A minibinder against a Lactobacillus methyltransferase

The target was methylated-DNA--[protein]-cysteine S-methyltransferase from Lactobacillus acetotolerans.

Target sequence: MGKEGCAKLSLRTFYPDSALIWNPQVLVPYIQELKEYFAGTRKNFTLPIEINKVCSPFQQQVLEKVAQIPYGKTVSYGKITAAINNPGAIRAVAHAVALNPVLFFIPCHRVILNNGKVGKYRLGTKVKARLINLEKSYSHDNS

Starting binder sequence: MSEADREYLREARRLLREAKRELREVVGDPERFAGVLQEYFMRIQAPIAMIENPEFMARGFRVLDELAAFSRELVEEHRRERRRRGGGSSHQ

Predicted complex (target, then binder):
Amino acid sequence: MGKEGCAKLSLRTFYPDSALIWNPQVLVPYIQELKEYFAGTRKNFTLPIEINKVCSPFQQQVLEKVAQIPYGKTVSYGKITAAINNPGAIRAVAHAVALNPVLFFIPCHRVILNNGKVGKYRLGTKVKARLINLEKSYSHDNS
Amino acid sequence: MSEADREYLREARRLLREAKRELREVVGDPERFAGVLQEYFMRIQAPIAMIENPEFMARGFRVLDELAAFSRELVEEHRRERRRRGGGSSHQ
């Protein structure tokens, strides 16, 4: 299980002496999608997320299942664990979810405790609850 | 609450100041620069997410806009400095 973040935004630099080209202006579209998300007009992020090569196959598997959780829905850690067909791995799953370095874009705030409580979040439980409630308010109350 | 929203906005601005300092220290290293930039891009979102008042939230998003603009200007300035040194500048 790696300690480093295993996903990142697709950022490129413009250093001529490097094979990597980083452009900080590429953040502008991500900021625009965040503005739309918080306004309730965007339910899916469309911009690329690069999975860090130090991300273990297990962590990648967990984050891919988390990415499939629909807007306005929540899924328990137990259900994620079952979905990767690895019973008994629930603590490892929780750890992999906690290491998500691209919050909001991979929706780990949608993963809750088996008892229905919100649980911990890298940016704090209050932020997690706010995101869950935001999505619920734009999903079912207006249908 | 209005006071809480102001505190969240102040926190976003504090993180921006911290990001500017750290980005300057790593602008010569593309991988480290990208990592620091992403870290602060994510960290600044936390207080913005807690803002309830839409006007204060819009001001919070301007902090992210400033991060992006600062980062671009810093990279461009670094590139110009490299051209001066690599292009025969005598200040070396």

All structures and outcomes were predicted by computation, and none was measured in an experiment.

The first mutant changed P to Y at position 30 and Q to V at 38, in binder helix 2, and R to N at 72, in helix 3. In the starting design, the initial baseline, P30 touched target T13 and Y15, Q38 touched target K8 and hydrogen-bonded to the L9 backbone, and R72 hydrogen-bonded to target Q25. Should the binder carry all three, the prediction ran, affinity would hold steady. The tyrosine met target I21 and W22, the valine L11 and the asparagine Q25. New nonpolar contacts may have offset the lost hydrogen bonds.

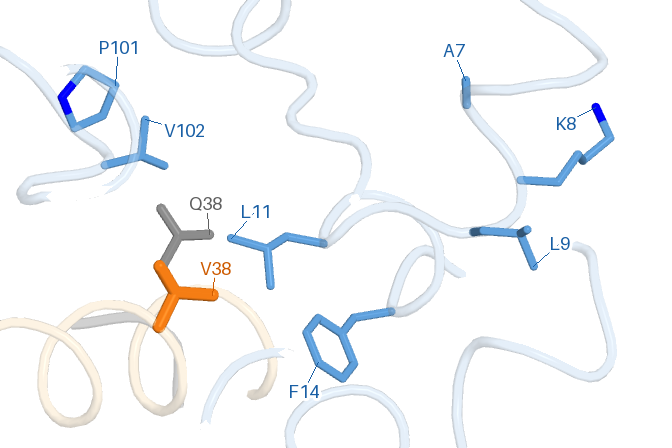
Q to V at position 38 near target K8, L9 and L11, with the old side chain gray, the new one orange and target residues blue. Dashes in these pictures mark polar contacts in a single prediction; some don't hold up in repeat predictions, and the text doesn't count them.

The next mutant combined F to W at position 33, F to Y at 41 and L to P at 64. Binder F33 had no consistent partner, F41 sat among target L9, L27, Y30, I31, L34 and F105, and binder L64 touched target I31. Were the binder to take these on, a large loss of binding was expected. It could not be placed reliably on the target. Proline may have disrupted helix 3, although its effect was not isolated.

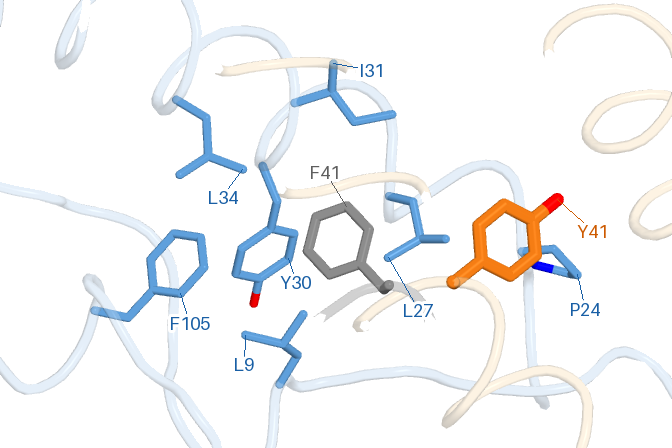
F to Y at position 41, overlaid on the baseline pose, with target L27, Y30 and L34.

F to Y at position 41 was then made alone, within that same hydrophobic patch. This mutant showed poorer predicted binding. The tyrosine kept most of the old contacts, but both it and binder M42 lost target F105, while binder E31 gained a salt bridge to target R12. Burying a hydroxyl among nonpolar side chains was probably unfavorable.

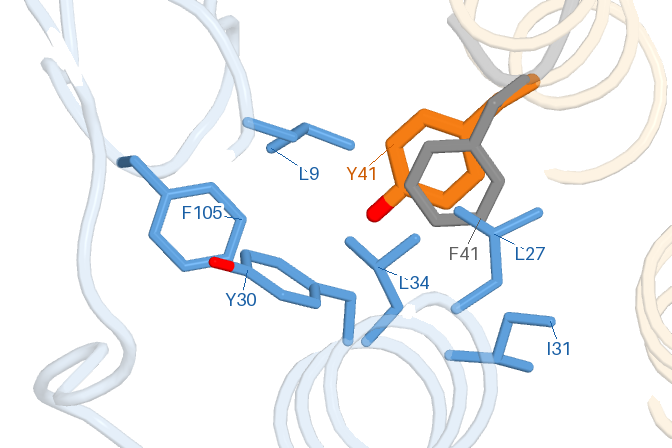
F to Y at position 41, with target L9, I31 and F105.

L to Y at position 37 replaced a helix 2 leucine lying against target P24 and L27. Compared with the baseline, its modelled binding was judged far worse. The tyrosine touched target W22 and L27, but binder F41 lost target L9 and L27, and binder Q38 lost its hydrogen bond. The larger ring apparently disturbed its neighbors' fit.

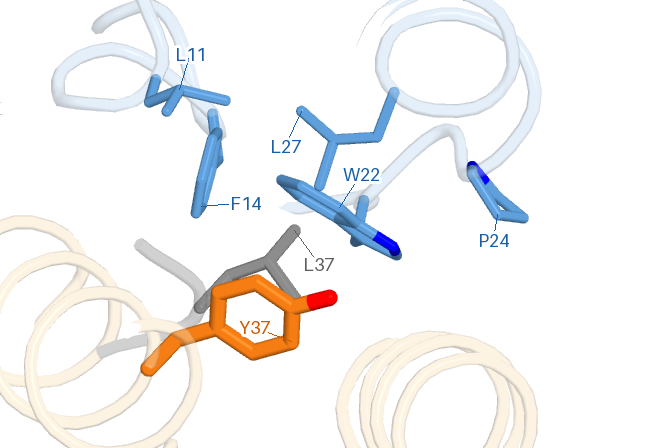
L to Y at position 37, with target W22, P24 and L27.

F to K at position 41 exchanged the ring amid target L27, I31 and L34 for a charged chain. With lysine in place, predicted binding fell sharply. No dependable arrangement of the complex emerged, plausibly because this nonpolar patch could not compensate for burying a charge.

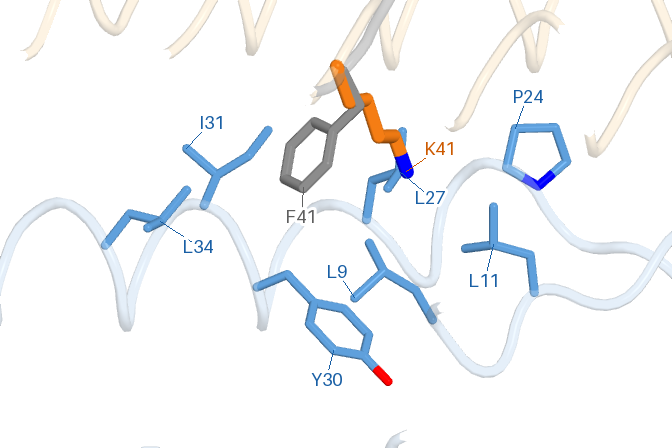
F to K at position 41, overlaid on the baseline pose, with target L27, I31 and L34.

P to A at position 30 removed the proline beside target T13 and Y15. Computed affinity afterward was essentially unchanged. The alanine touched target I21 instead, suggesting that the proline's particular contacts were dispensable.

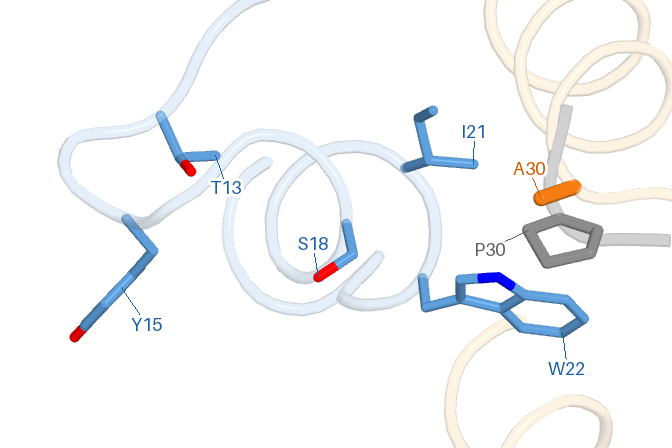
P to A at position 30, with target T13, Y15 and I21.

Q to M at position 38 removed the amide that bonded to the backbone of target L9. Should the binder carry methionine there, affinity was expected to stay about the same. It lay against target L9 and F14, perhaps trading polar bonding for comparable nonpolar packing. The starting design remained the baseline.

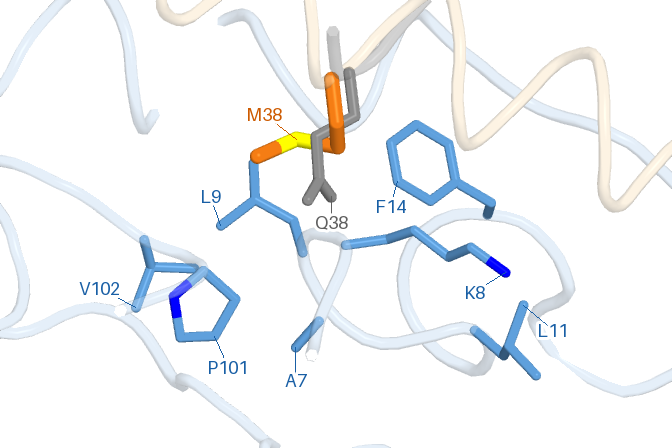
Q to M at position 38, with target K8, L9 and F14.

Another mutant joined A to V at position 49, in helix 2, with D to R at 65 and A to V at 68, in helix 3. The alanines had touched target F38 and L27, respectively, and the aspartate formed a salt bridge with target K35. Were the binder to adopt all three, the predicted result would be improved binding. This mutant became the baseline.

The binder shifted on the target. Its V49 reached target F38, V127, R130 and L131, with a backbone hydrogen bond to R130. Binder R65 met target I31, V68 met target P24 and L27, and I48 gained target F38. Broader hydrophobic packing probably outweighed the loss of the salt bridge and of some contacts at binder F41 and M42, but no single substitution could be credited.

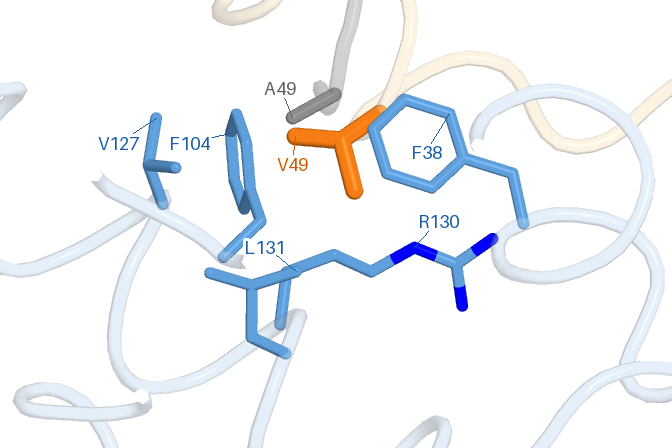
A to V at position 49, with target F38, V127, R130 and L131.

P to R at position 30 replaced a proline that now only grazed target I21. The mutant showed similar predicted binding and was not kept. The arginine rested on target W22, again suggesting a tolerant position.

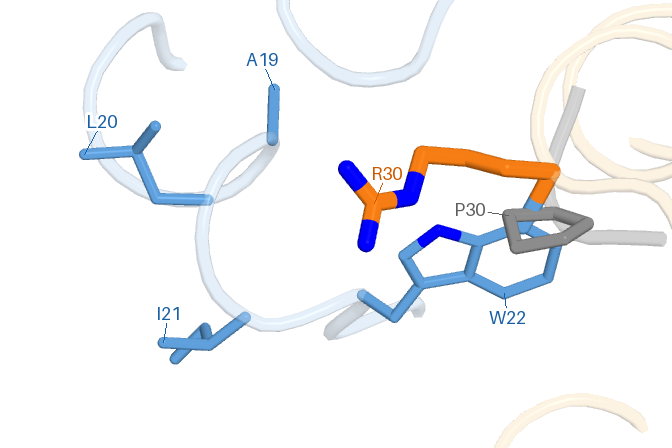
P to R at position 30, with target I21 and W22.

E to Y at position 31, in helix 2, removed a salt bridge to target R12. Set against the baseline, its computed binding was judged equivalent. The tyrosine touched target P16, and nearby binder residues gained target L20 and I21, possibly compensating for the charge pair.

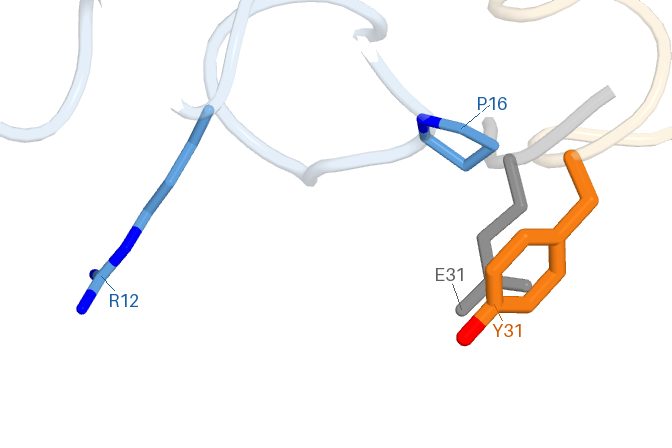
E to Y at position 31, with target R12 and P16.

Q to M at position 45 altered a helix 2 residue touching target L34 and F104. With methionine in place, modelled binding stayed level. It contacted target F38 and F104, while binder I48 lost target F38, so one contact may simply have displaced another.

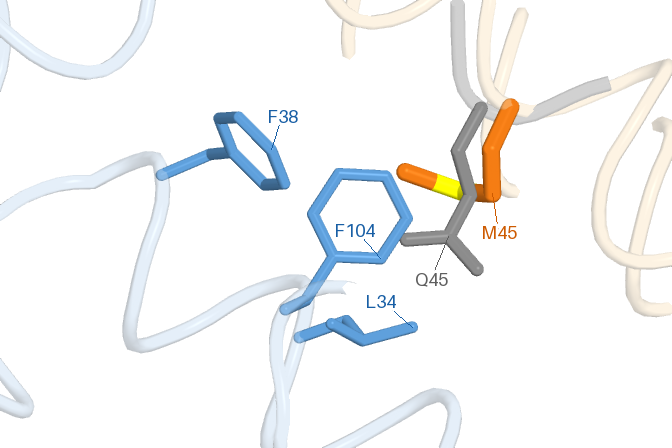
Q to M at position 45, with target L34, F38 and F104.

R to H at position 72 changed a residue in marginal contact with target P24 and Q25. Predicted affinity after this substitution was about the same. The histidine lay against target Q25 and binder V75 gained target P24, contacts that seemingly added little.

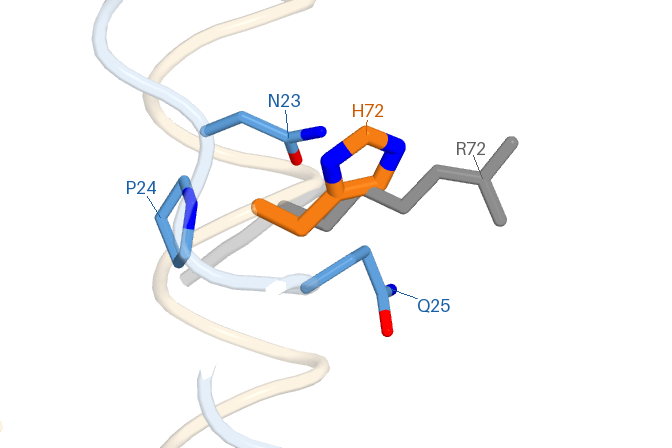
R to H at position 72, with target P24 and Q25.

Q to M at position 38 was next combined with F to W at 61 and R to I at 79, both in helix 3. The glutamine had touched target L9, the phenylalanine target L34, K35 and F38, and the arginine target I21. Should the binder carry this set, its affinity was predicted to fall. The replacements kept those partners, and methionine added target F14 and L27. However, binder I48 and M57 lost target F38, and binder V49 lost target L131. Crowding by tryptophan was a possible cause, though it was not tested alone.

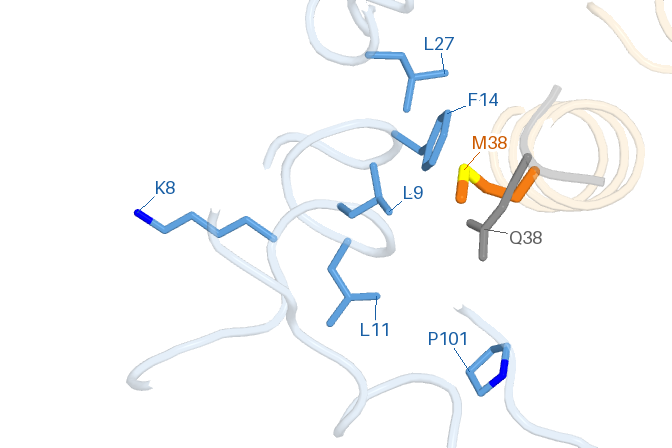
Q to M at position 38, with target L9, F14 and L27.

E to D at position 52 shortened a loop residue that just brushed target R130. Were the binder to take on aspartate, no real change in binding was expected. It formed a salt bridge with target R130, whose benefit may have been cancelled by the cost of shedding water. The baseline stood.

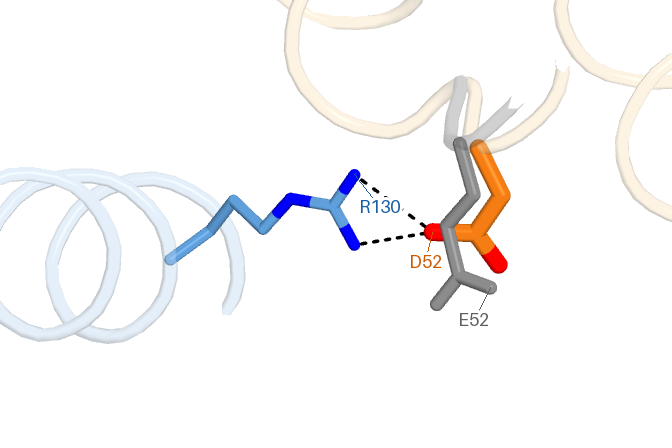
E to D at position 52, with target R130.

Q to A at position 45 trimmed the side chain facing target L34 and F104. This mutant showed better predicted binding and became the baseline. The alanine touched target F38 and F104, and binder F41 regained target Y30 and F105, although binder V49 lost target V127 and L131. Methionine had reached the same partners as alanine without benefit, so small size probably helped, letting the helix seat more comfortably.

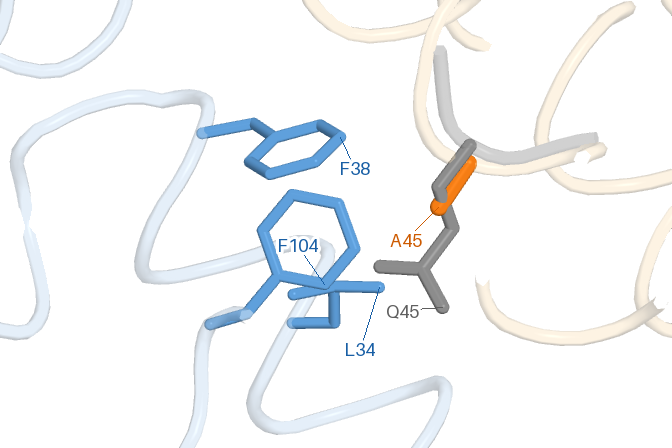
Q to A at position 45, with target L34, F38 and F104.

A to I at position 34, A to Y at 46 and I to Y at 48 enlarged three helix 2 residues. The first had touched target Y15 and I21, the second L123 and V127, and the third F38. With these in place, computed binding fell. The isoleucine switched to target L11, R12 and W22, binder Y46 added target F104, and binder Y48 kept target F38. Binder Q38 gained target K8 and L9 but lost L11 and a hydrogen bond to the P101 backbone. The combined bulk may have unsettled the helix.

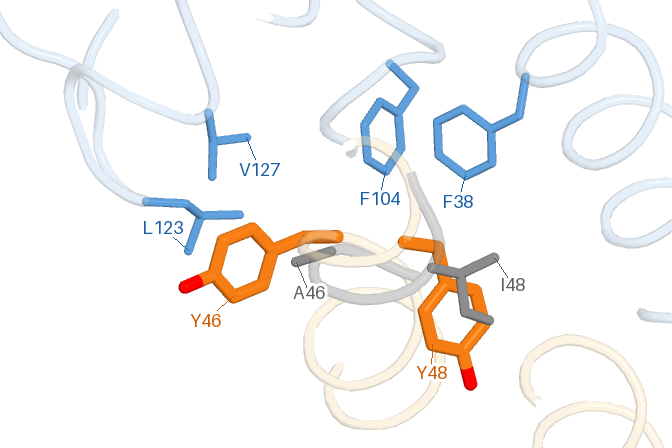
A to Y at position 46 and I to Y at 48, with target F38, F104, L123 and V127.

F to Y at position 41 was also combined with M to Q at 42 and F to V at 61. Binder F41 occupied its hydrophobic patch, M42 lay along target V102 to F105, and binder F61 covered target L34, K35 and F38. Predicted affinity after these substitutions was reduced. The tyrosine kept only target L34 and F105, and the valine only K35. The glutamine hydrogen-bonded to target R122 and the L103 backbone, apparently without repaying the mutant's lost packing.

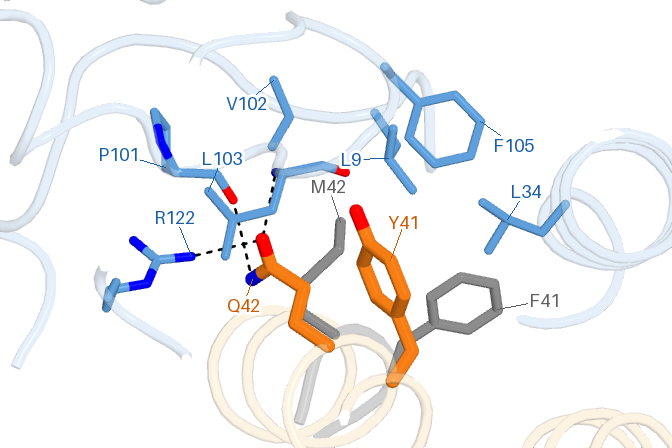
M to Q at position 42 and F to Y at 41, with target L34, L103, F105 and R122.

The best design overall carried Q to A at position 45, A to V at 49, D to R at 65 and A to V at 68. It was predicted to bind better than the starting design, through a confidently modelled interface.

Final binder sequence: MSEADREYLREARRLLREAKRELREVVGDPERFAGVLQEYFMRIAAPIVMIENPEFMARGFRVLRELVAFSRELVEEHRRERRRRGGGSSHQ

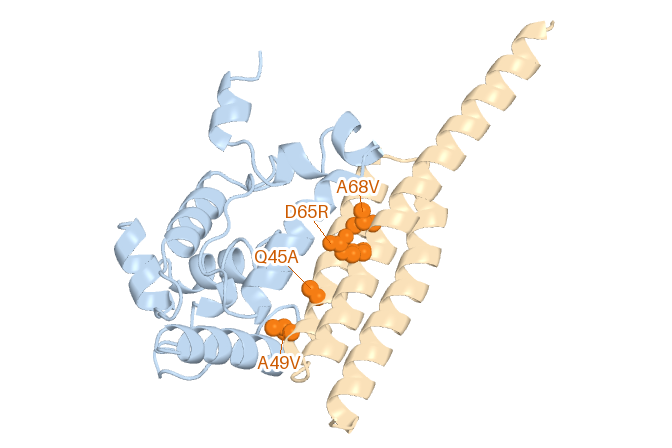
The final complex, with the target pale blue, the binder pale orange and the substituted side chains as orange spheres.

The predictions favored a largely hydrophobic face on binder helices 2 and 3. At its center was phenylalanine at 41, against target L27, Y30, I31, L34 and F105, flanked by leucine at 37 and a small alanine at 45. Methionine at 42 along the target's V102 to F105 loop, phenylalanine at 61 beside target F38, and valines at 49 and 68 together with arginine at 65 were also favored, though only on evidence from combined substitutions. Binder positions 30, 31, 38, 52 and 72 tolerated change, and extra salt bridges brought no evident gain. The predictions argued against a hydroxyl or charge at 41 and a bulky ring at 37 and, less certainly, against proline within helix 3 or several large side chains added to the closely packed face.